A minibinder for a DUF1508 domain-containing protein

An arginine sits on a helix at this binding site, offering a partner both a positively charged tip and a stretch of hydrocarbon chain. The target is a DUF1508 domain-containing protein from unclassified Candidatus Gracilibacteria, and the sequence may represent just one domain of it. The binder has 63 residues.

Target sequence: MYKFRVSLSESKYYYFVLFSETGKVVLNSALYRTLQAVRKAMVSVKYNSSDDLKFEKIESNEKYFFTLKAGNDQIIGTSENYDSLKEVEEAIEGFKTNVGNSEVEENFSDKGWFCK

Starting binder: MSYMDKIMIDLLEDFLETSKNETRKAIAQRLLDKMKNGEKLTEREVQAMVKNVVDGPDDALQQ

The two are predicted to dock like this:
């Protein structure tokens, strides 16, 4: 089962990391200023993953990775680097197969900032 | 109900309180009622939530 971990940075930005069932990082989110913004980003990731057009496969400097876009064309997150396009394609397929049954862990103080 | 479902309910409730788009609010209200009744959203209903509430042009997330 894949797992989202929502965190609050020292700079007061919210973000999530999506982990595979083996604990490998699958996706690193953008930075968001509010808890509700990062929560929207998680929902967007979970449900835009069924649309192949939301994934963009990128090669840069002999490294391969993908980005995932929301329906409003904002990039929600970026994968780790892989050694080949085939590995990126396999990572996307694993993502699409597993993200629907993911868990969420919000890993920050319950006394977190109430930012607007 | 999963933690993600609770998040989705919170997002729908917030949208209903803050949005001025009556068409999208009607969609959000219908989805919220269904989830609070313990029903599972269909794939099309989830897509409607994402399109109208989560990724909507007037409610785009800012970084």
């Amino acid at each position: 089962m894949y797992k989202f971990r929502v965190s609050l940075s020292e700079s007061k930005y919210y973000y999530f990391v999506l982990f595979s069932e083996t604990g490998k990082v699958v996706l690193n989110s953008a930075l968001y200023r509010t808890l509700q913004a990062v929560r929207k980003a998680m929902v967007s990731v979970k449900y835009n993953s069924s649309d192949d057009l939301k994934f963009e496969k990128i090669e840069s400097n002999e490294k391969y990775f993908f980005t995932l876009k929301a329906g409003n064309d904002q990039i929600i997150g970026t994968s780790e680097n892989y050694d080949s396009l085939k590995e990126v394609e396999e990572a996307i397929e694993g993502f699409k197969t597993n993200v629907g049954n993911s868990e969420v862990e919000e890993n920050f103080s319950d006394k977190g900032w109430f930012c607007k | 109900m999963s933690y993600m479902d609770k998040i989705m309910i919170d997002l729908l409730e917030d949208f209903l309180e803050t949005s001025k788009n009556e068409t999208r609010k009607a969609i959000a209200q219908r989805l919220l009622d269904k989830m609070k009744n313990g029903e599972k959203l269909t794939e099309r209903e989830v897509q409607a939530m994402v399109k109208n509430v989560v990724d909507g042009p007037d409610d785009a997330l800012q970084q």

The arginine is target Arg39, and its helix continues through Lys40, Val43, Ser44 and Tyr47 to Asn48. The binder meets this surface and its surroundings with helix 1, helix 3 and a C-terminal loop. All structures here are predicted, and every effect on binding is judged from the modelled interface, not measured. Each variant makes one substitution in the reference, the best design up to that point, and is compared with it.

Variant 1. Asp14Ser leaves predicted affinity essentially unchanged. On binder helix 1, the aspartate only grazes target Gln36, whereas the serine forms a hydrogen bond with it. An exposed hydrogen bond may do little more than replace one with water. The starting design remains the reference.

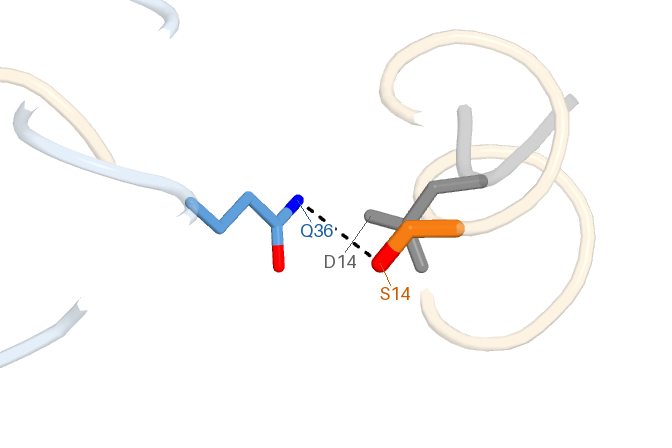
Asp14Ser beside target Gln36, with the old side chain in gray, the new one in orange and target residues in blue. In every panel, a dashed line is a polar contact in that particular model; the text follows the consensus of the predictions, so the two can differ.

Variant 2. With Leu61Tyr, the design is predicted to bind about as well as before. The leucine, in the binder's C-terminal loop, lies against target Tyr32 and Ala41 and makes a backbone hydrogen bond to Gln74. The tyrosine keeps no consistent contact, suggesting that these interactions contribute little. Leucine stays.

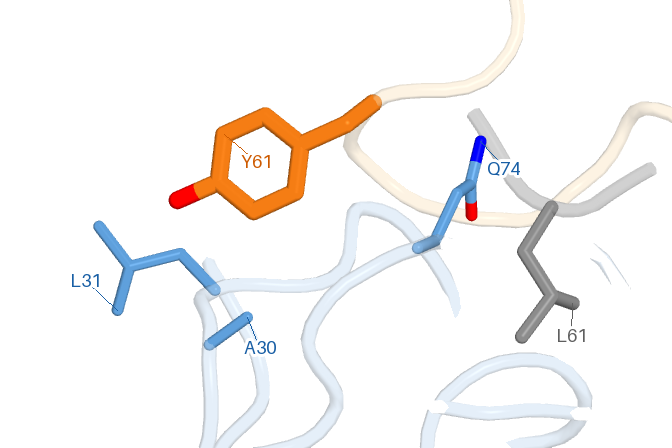
Leu61Tyr with target Ala30, Leu31 and Gln74, the old binder overlaid on the new pose.

Variant 3. Leu11Arg makes a far poorer predicted binder. The leucine, on helix 1, rests against target Gln36, Arg39 and Lys40; with arginine, the binder cannot be placed reliably. Those target residues have polar tips but carbon-rich stems, so the substitution probably spoils a hydrophobic contact while bringing like charges together. It is discarded.

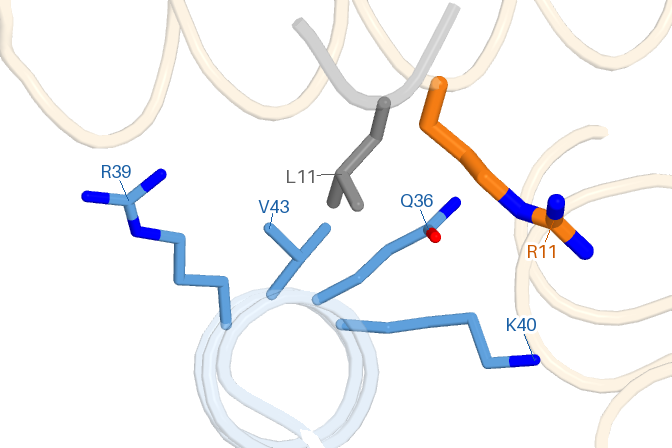
Leu11Arg with target Gln36, Arg39, Lys40 and Val43.

Variant 4. Leu61Ile has no appreciable effect on the modelled interface's overall quality. Although isoleucine is similar to leucine in size and hydrophobicity, it loses the contacts with target Tyr32, Ala41 and Gln74 and settles on no others. The loop again appears dispensable at this position, and the reference stands.

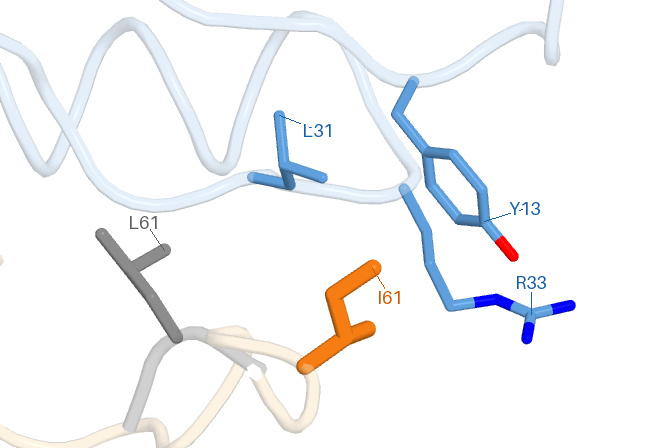
Leu61Ile with target Tyr13, Leu31 and Arg33, the old binder overlaid on the new pose.

Variant 5. Predicted affinity rises with Asp10Ser. This helix 1 position trades a salt bridge with target Arg39 for a hydrogen bond with Gln36, while binder Leu61 loses its packing against Tyr32. A small neutral hydroxyl may fit here more easily than a carboxylate, which is costly to strip of water even when it finds an opposite charge. This variant becomes the reference.

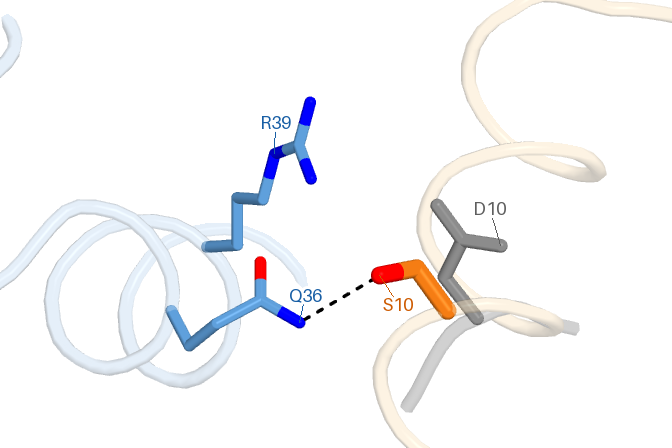
Asp10Ser with target Gln36 and Arg39.

Variant 6. Thr18Asn is predicted neither to stabilize nor to destabilize the complex. Farther along binder helix 1, neither side chain makes lasting contact with the target, so exchanging one small polar residue for another has little to act on. Threonine is retained.

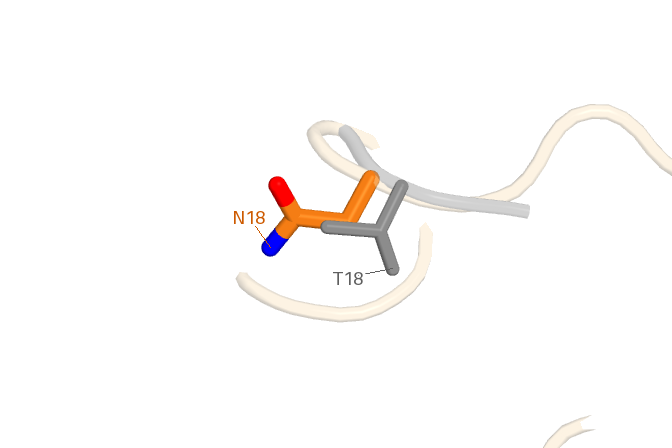
Thr18Asn, with no target residue near enough to be drawn.

Variant 7. The modelled interface deteriorates sharply with Leu11Lys. Leucine's fit against target Gln36, Arg39 and Lys40 gives way to an uncertain binding arrangement. Lysine has a hydrocarbon stem of its own, but it is unbranched and ends in a positive charge, apparently a poor substitute for a compact nonpolar group. Leu11 stays.

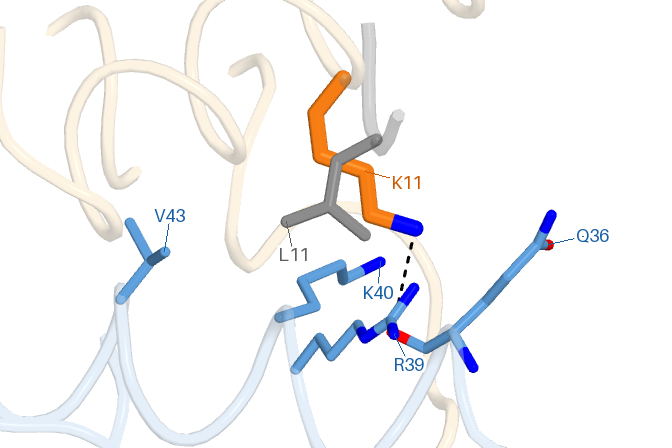
Leu11Lys with target Gln36, Arg39, Lys40 and Val43.

Variant 8. For Asp59Leu, predicted affinity holds level. The aspartate in the binder's loop only brushes target Lys40, while leucine lies against it. The added packing may merely offset the loss of a negative charge near the lysine, and the substitution is not adopted.

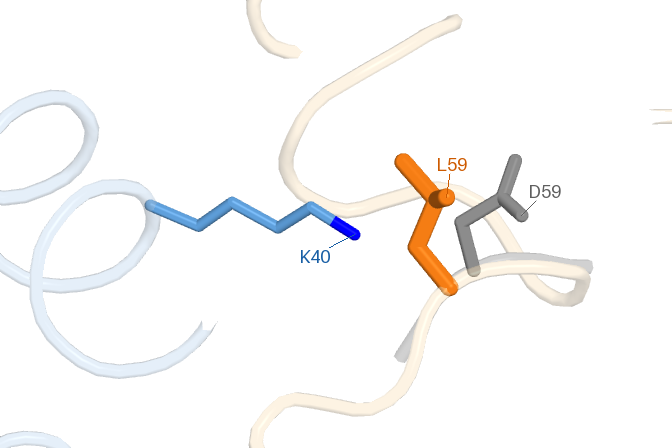
Asp59Leu beside target Lys40.

Variant 9. Leu11Asp is predicted to bind much worse. A carboxylate might seem a natural partner for target Arg39 and Lys40, yet the leucine's contacts with them and with Gln36 are replaced by no dependable pose at all. Since both signs of charge fare badly, lost hydrophobic packing is a likelier common cause than repulsion. The reference is unchanged.

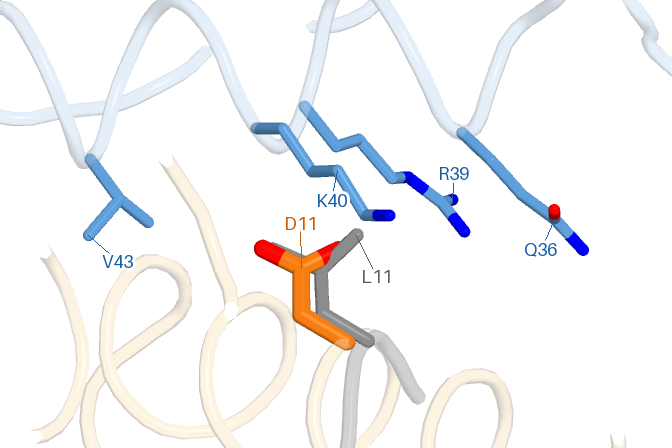
Leu11Asp with target Gln36, Arg39, Lys40 and Val43.

Variant 10. Met4Phe yields a comparable predicted binder. Near the start of binder helix 1, methionine touches target Lys46. The aromatic ring keeps that contact and also reaches Met42, Val43, Val104 and the target's own Phe4. The contacts do not explain why this broader hydrophobic fit brings no gain. Methionine is kept.

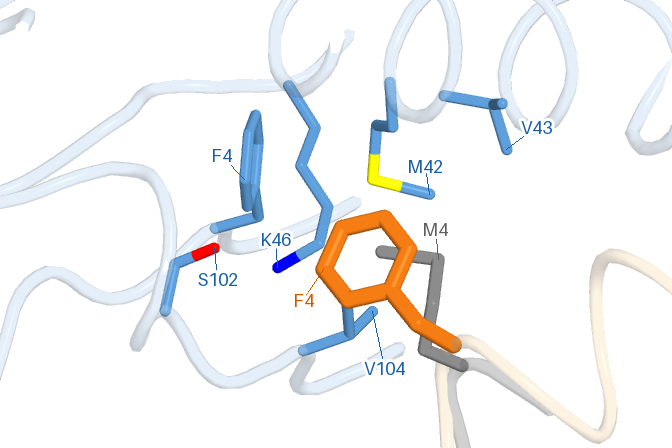
Binder Met4Phe with target Phe4, Met42, Val43, Lys46 and Val104.

Variant 11. The modelled interface improves with Met8Lys. The methionine on helix 1 only skims target Val43 and Tyr47, and the lysine only skims Val43, so its own contacts do not account for the result. Elsewhere, binder Ser10 adds a backbone hydrogen bond to target Gln36, and binder Gln47 comes to rest against target Tyr47. The benefit may be indirect, through a small adjustment in how the helices sit. Lys8 joins Ser10 in the new reference.

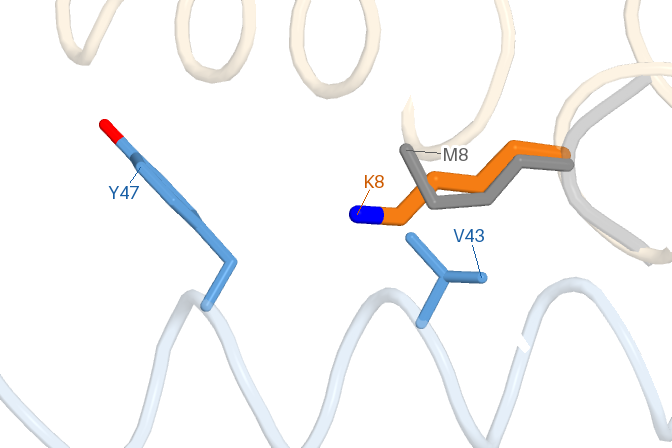
Met8Lys with target Val43 and Tyr47.

Variant 12. Leu11Thr causes predicted affinity to fall steeply. Once more, the packing against target Gln36, Arg39 and Lys40 is lost with no trustworthy pose in its place. Threonine is uncharged, so avoiding charge is not enough; it is probably too short and polar to cover the surface that leucine does. It is not carried forward.

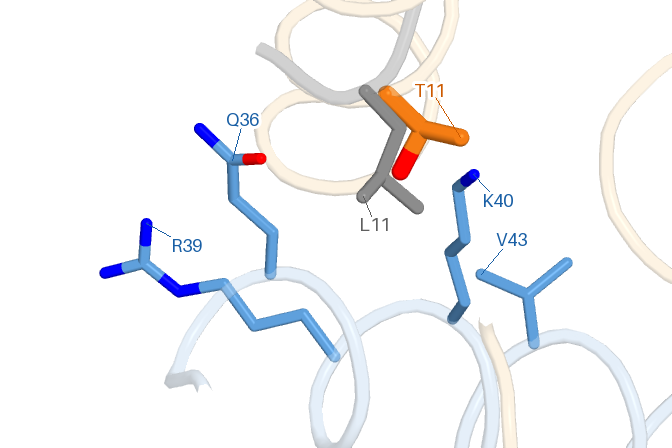
Leu11Thr with target Gln36, Arg39, Lys40 and Val43.

Variant 13. Asp55Ala is predicted to destabilize the complex greatly. From binder helix 3, the aspartate hydrogen-bonds to target Ser44, Asn48 and the backbone of Gly71, and nestles against Ala70 and Gly71. Alanine maintains none of this, and neighboring binder Val54 loses contact with Ser44. The carboxylate appears to anchor the binder between the target's helix and an adjacent loop, which a methyl group cannot do. The reference keeps Asp55.

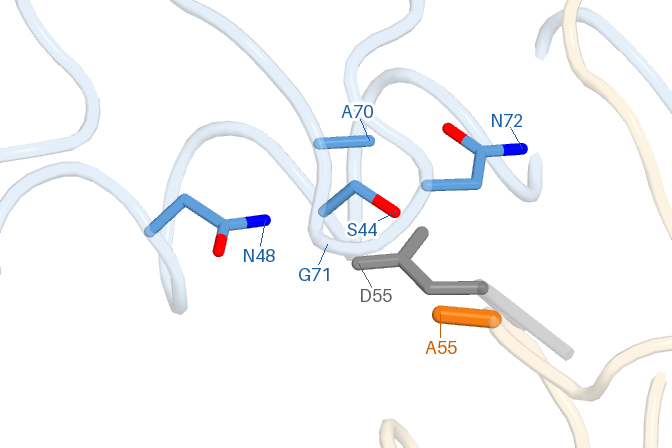
Asp55Ala with target Ser44, Asn48, Ala70, Gly71 and Asn72.

Variant 14. Leu61Tyr, now in the design carrying Lys8 and Ser10, leaves predicted binding about the same. Here the leucine has only glancing contact with target Tyr32 and Gln74, while tyrosine lies against both and against Ile76. With little consequence whether the ring engages or not, the loop is plausibly mobile. The substitution is set aside.

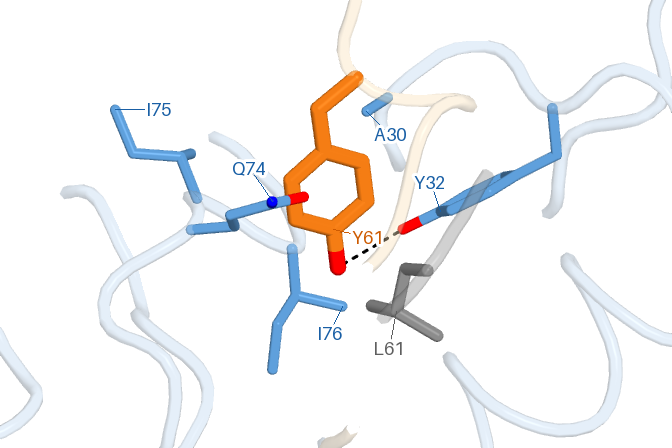
Leu61Tyr with target Ala30, Tyr32, Gln74, Ile75 and Ile76, the old binder overlaid on the new pose.

Variant 15. Predicted affinity falls a long way with Ile7Glu. The isoleucine, one helical turn from binder Leu11, leans on target Arg39; with glutamate, the binder's position becomes uncertain. As with aspartate at position 11, an opposite charge does not replace nonpolar contact, perhaps because what the binder uses here is the arginine's stem. Ile7 remains.

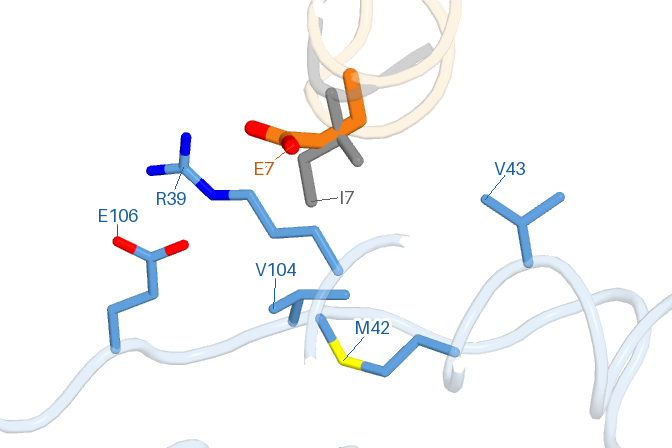
Ile7Glu with target Arg39, Met42, Val43, Val104 and Glu106.

Variant 16. Ser10Asn gives a poorer predicted binder. Serine hydrogen-bonds to target Gln36 through both side chain and backbone. Asparagine bonds to Gln36 and Arg39 but loses the backbone interaction, while binder Tyr3 and Lys6 pick up contact with target Phe114. Serine has now outperformed both aspartate and asparagine, suggesting that small size matters more here than reaching Arg39. Serine is retained.

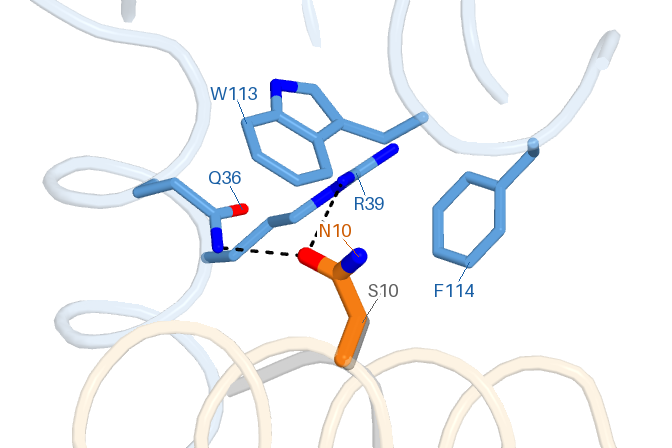
Ser10Asn with target Gln36, Arg39, Trp113 and Phe114.

Variant 17. Asp55Glu is predicted to bind better. Glutamate preserves the hydrogen bonds to target Ser44, Asn48 and the Gly71 backbone, and still lies against Ala70, though no longer against Gly71. Binder Ile7 also gains contact with target Val104. The extra methylene may let the carboxylate hold its partners while the rest of the binder settles more favorably. The substitution is adopted.

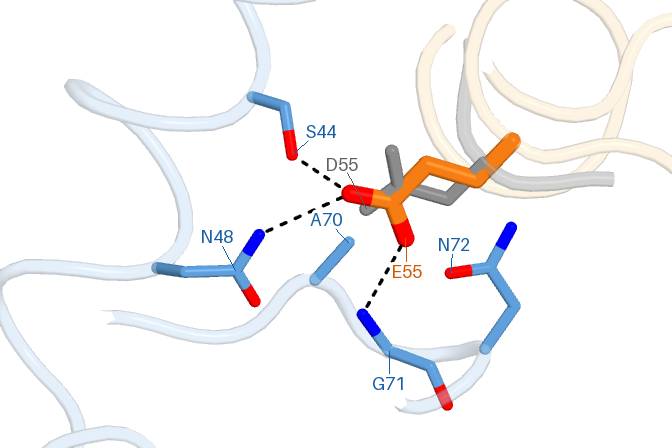
Asp55Glu with target Ser44, Asn48, Ala70, Gly71 and Asn72.

The best design overall combines Met8Lys, Asp10Ser and Asp55Glu. It is predicted to bind far better than the starting design, and its interface is modelled with confidence.

Final binder: MSYMDKIKISLLEDFLETSKNETRKAIAQRLLDKMKNGEKLTEREVQAMVKNVVEGPDDALQQ

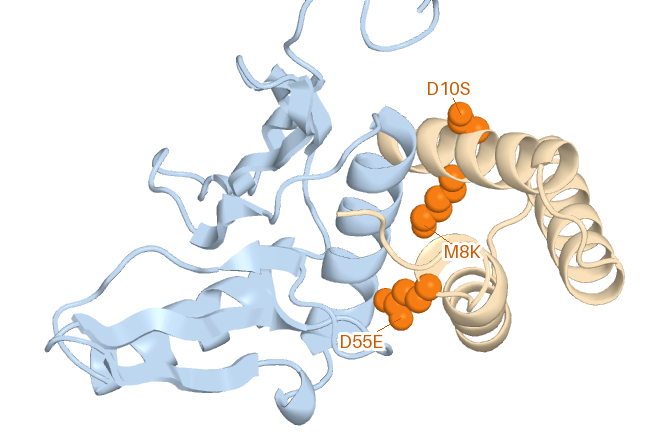
The whole final complex, with the target in pale blue, the binder in pale orange and the side chains that differ from the start as orange spheres.

For this target, the predictions favor a hydrophobic contact on helix 1 paired with a polar anchor on helix 3. Binder Ile7 covers target Arg39 and Val104, and binder Leu11 covers target Gln36, Arg39 and Lys40. Both appear to need substantial nonpolar side chains, although no other hydrophobic residue is tested at either. Binder position 55 favors a carboxylate, glutamate over aspartate, to hydrogen-bond with target Ser44, Asn48 and the Gly71 backbone. Position 10 does best with a small serine facing target Gln36, and position 8 prefers lysine to methionine for less clear reasons.

The modelled interface also includes binder Tyr3 against target Val104 and Glu106, binder Val46, Gln47 and Val50 around target Tyr47, and binder Val54 against target Lys40 and Val43; none is varied, so their importance is unknown. Binder positions 4, 14, 18, 59 and 61 tolerate the substitutions tried, and extra contacts there bring no predicted gain. The predictions argue against charged or small polar residues in place of the helix 1 hydrophobic pair, against removing the carboxylate at 55, and against choosing an acidic side chain simply because Arg39 is nearby.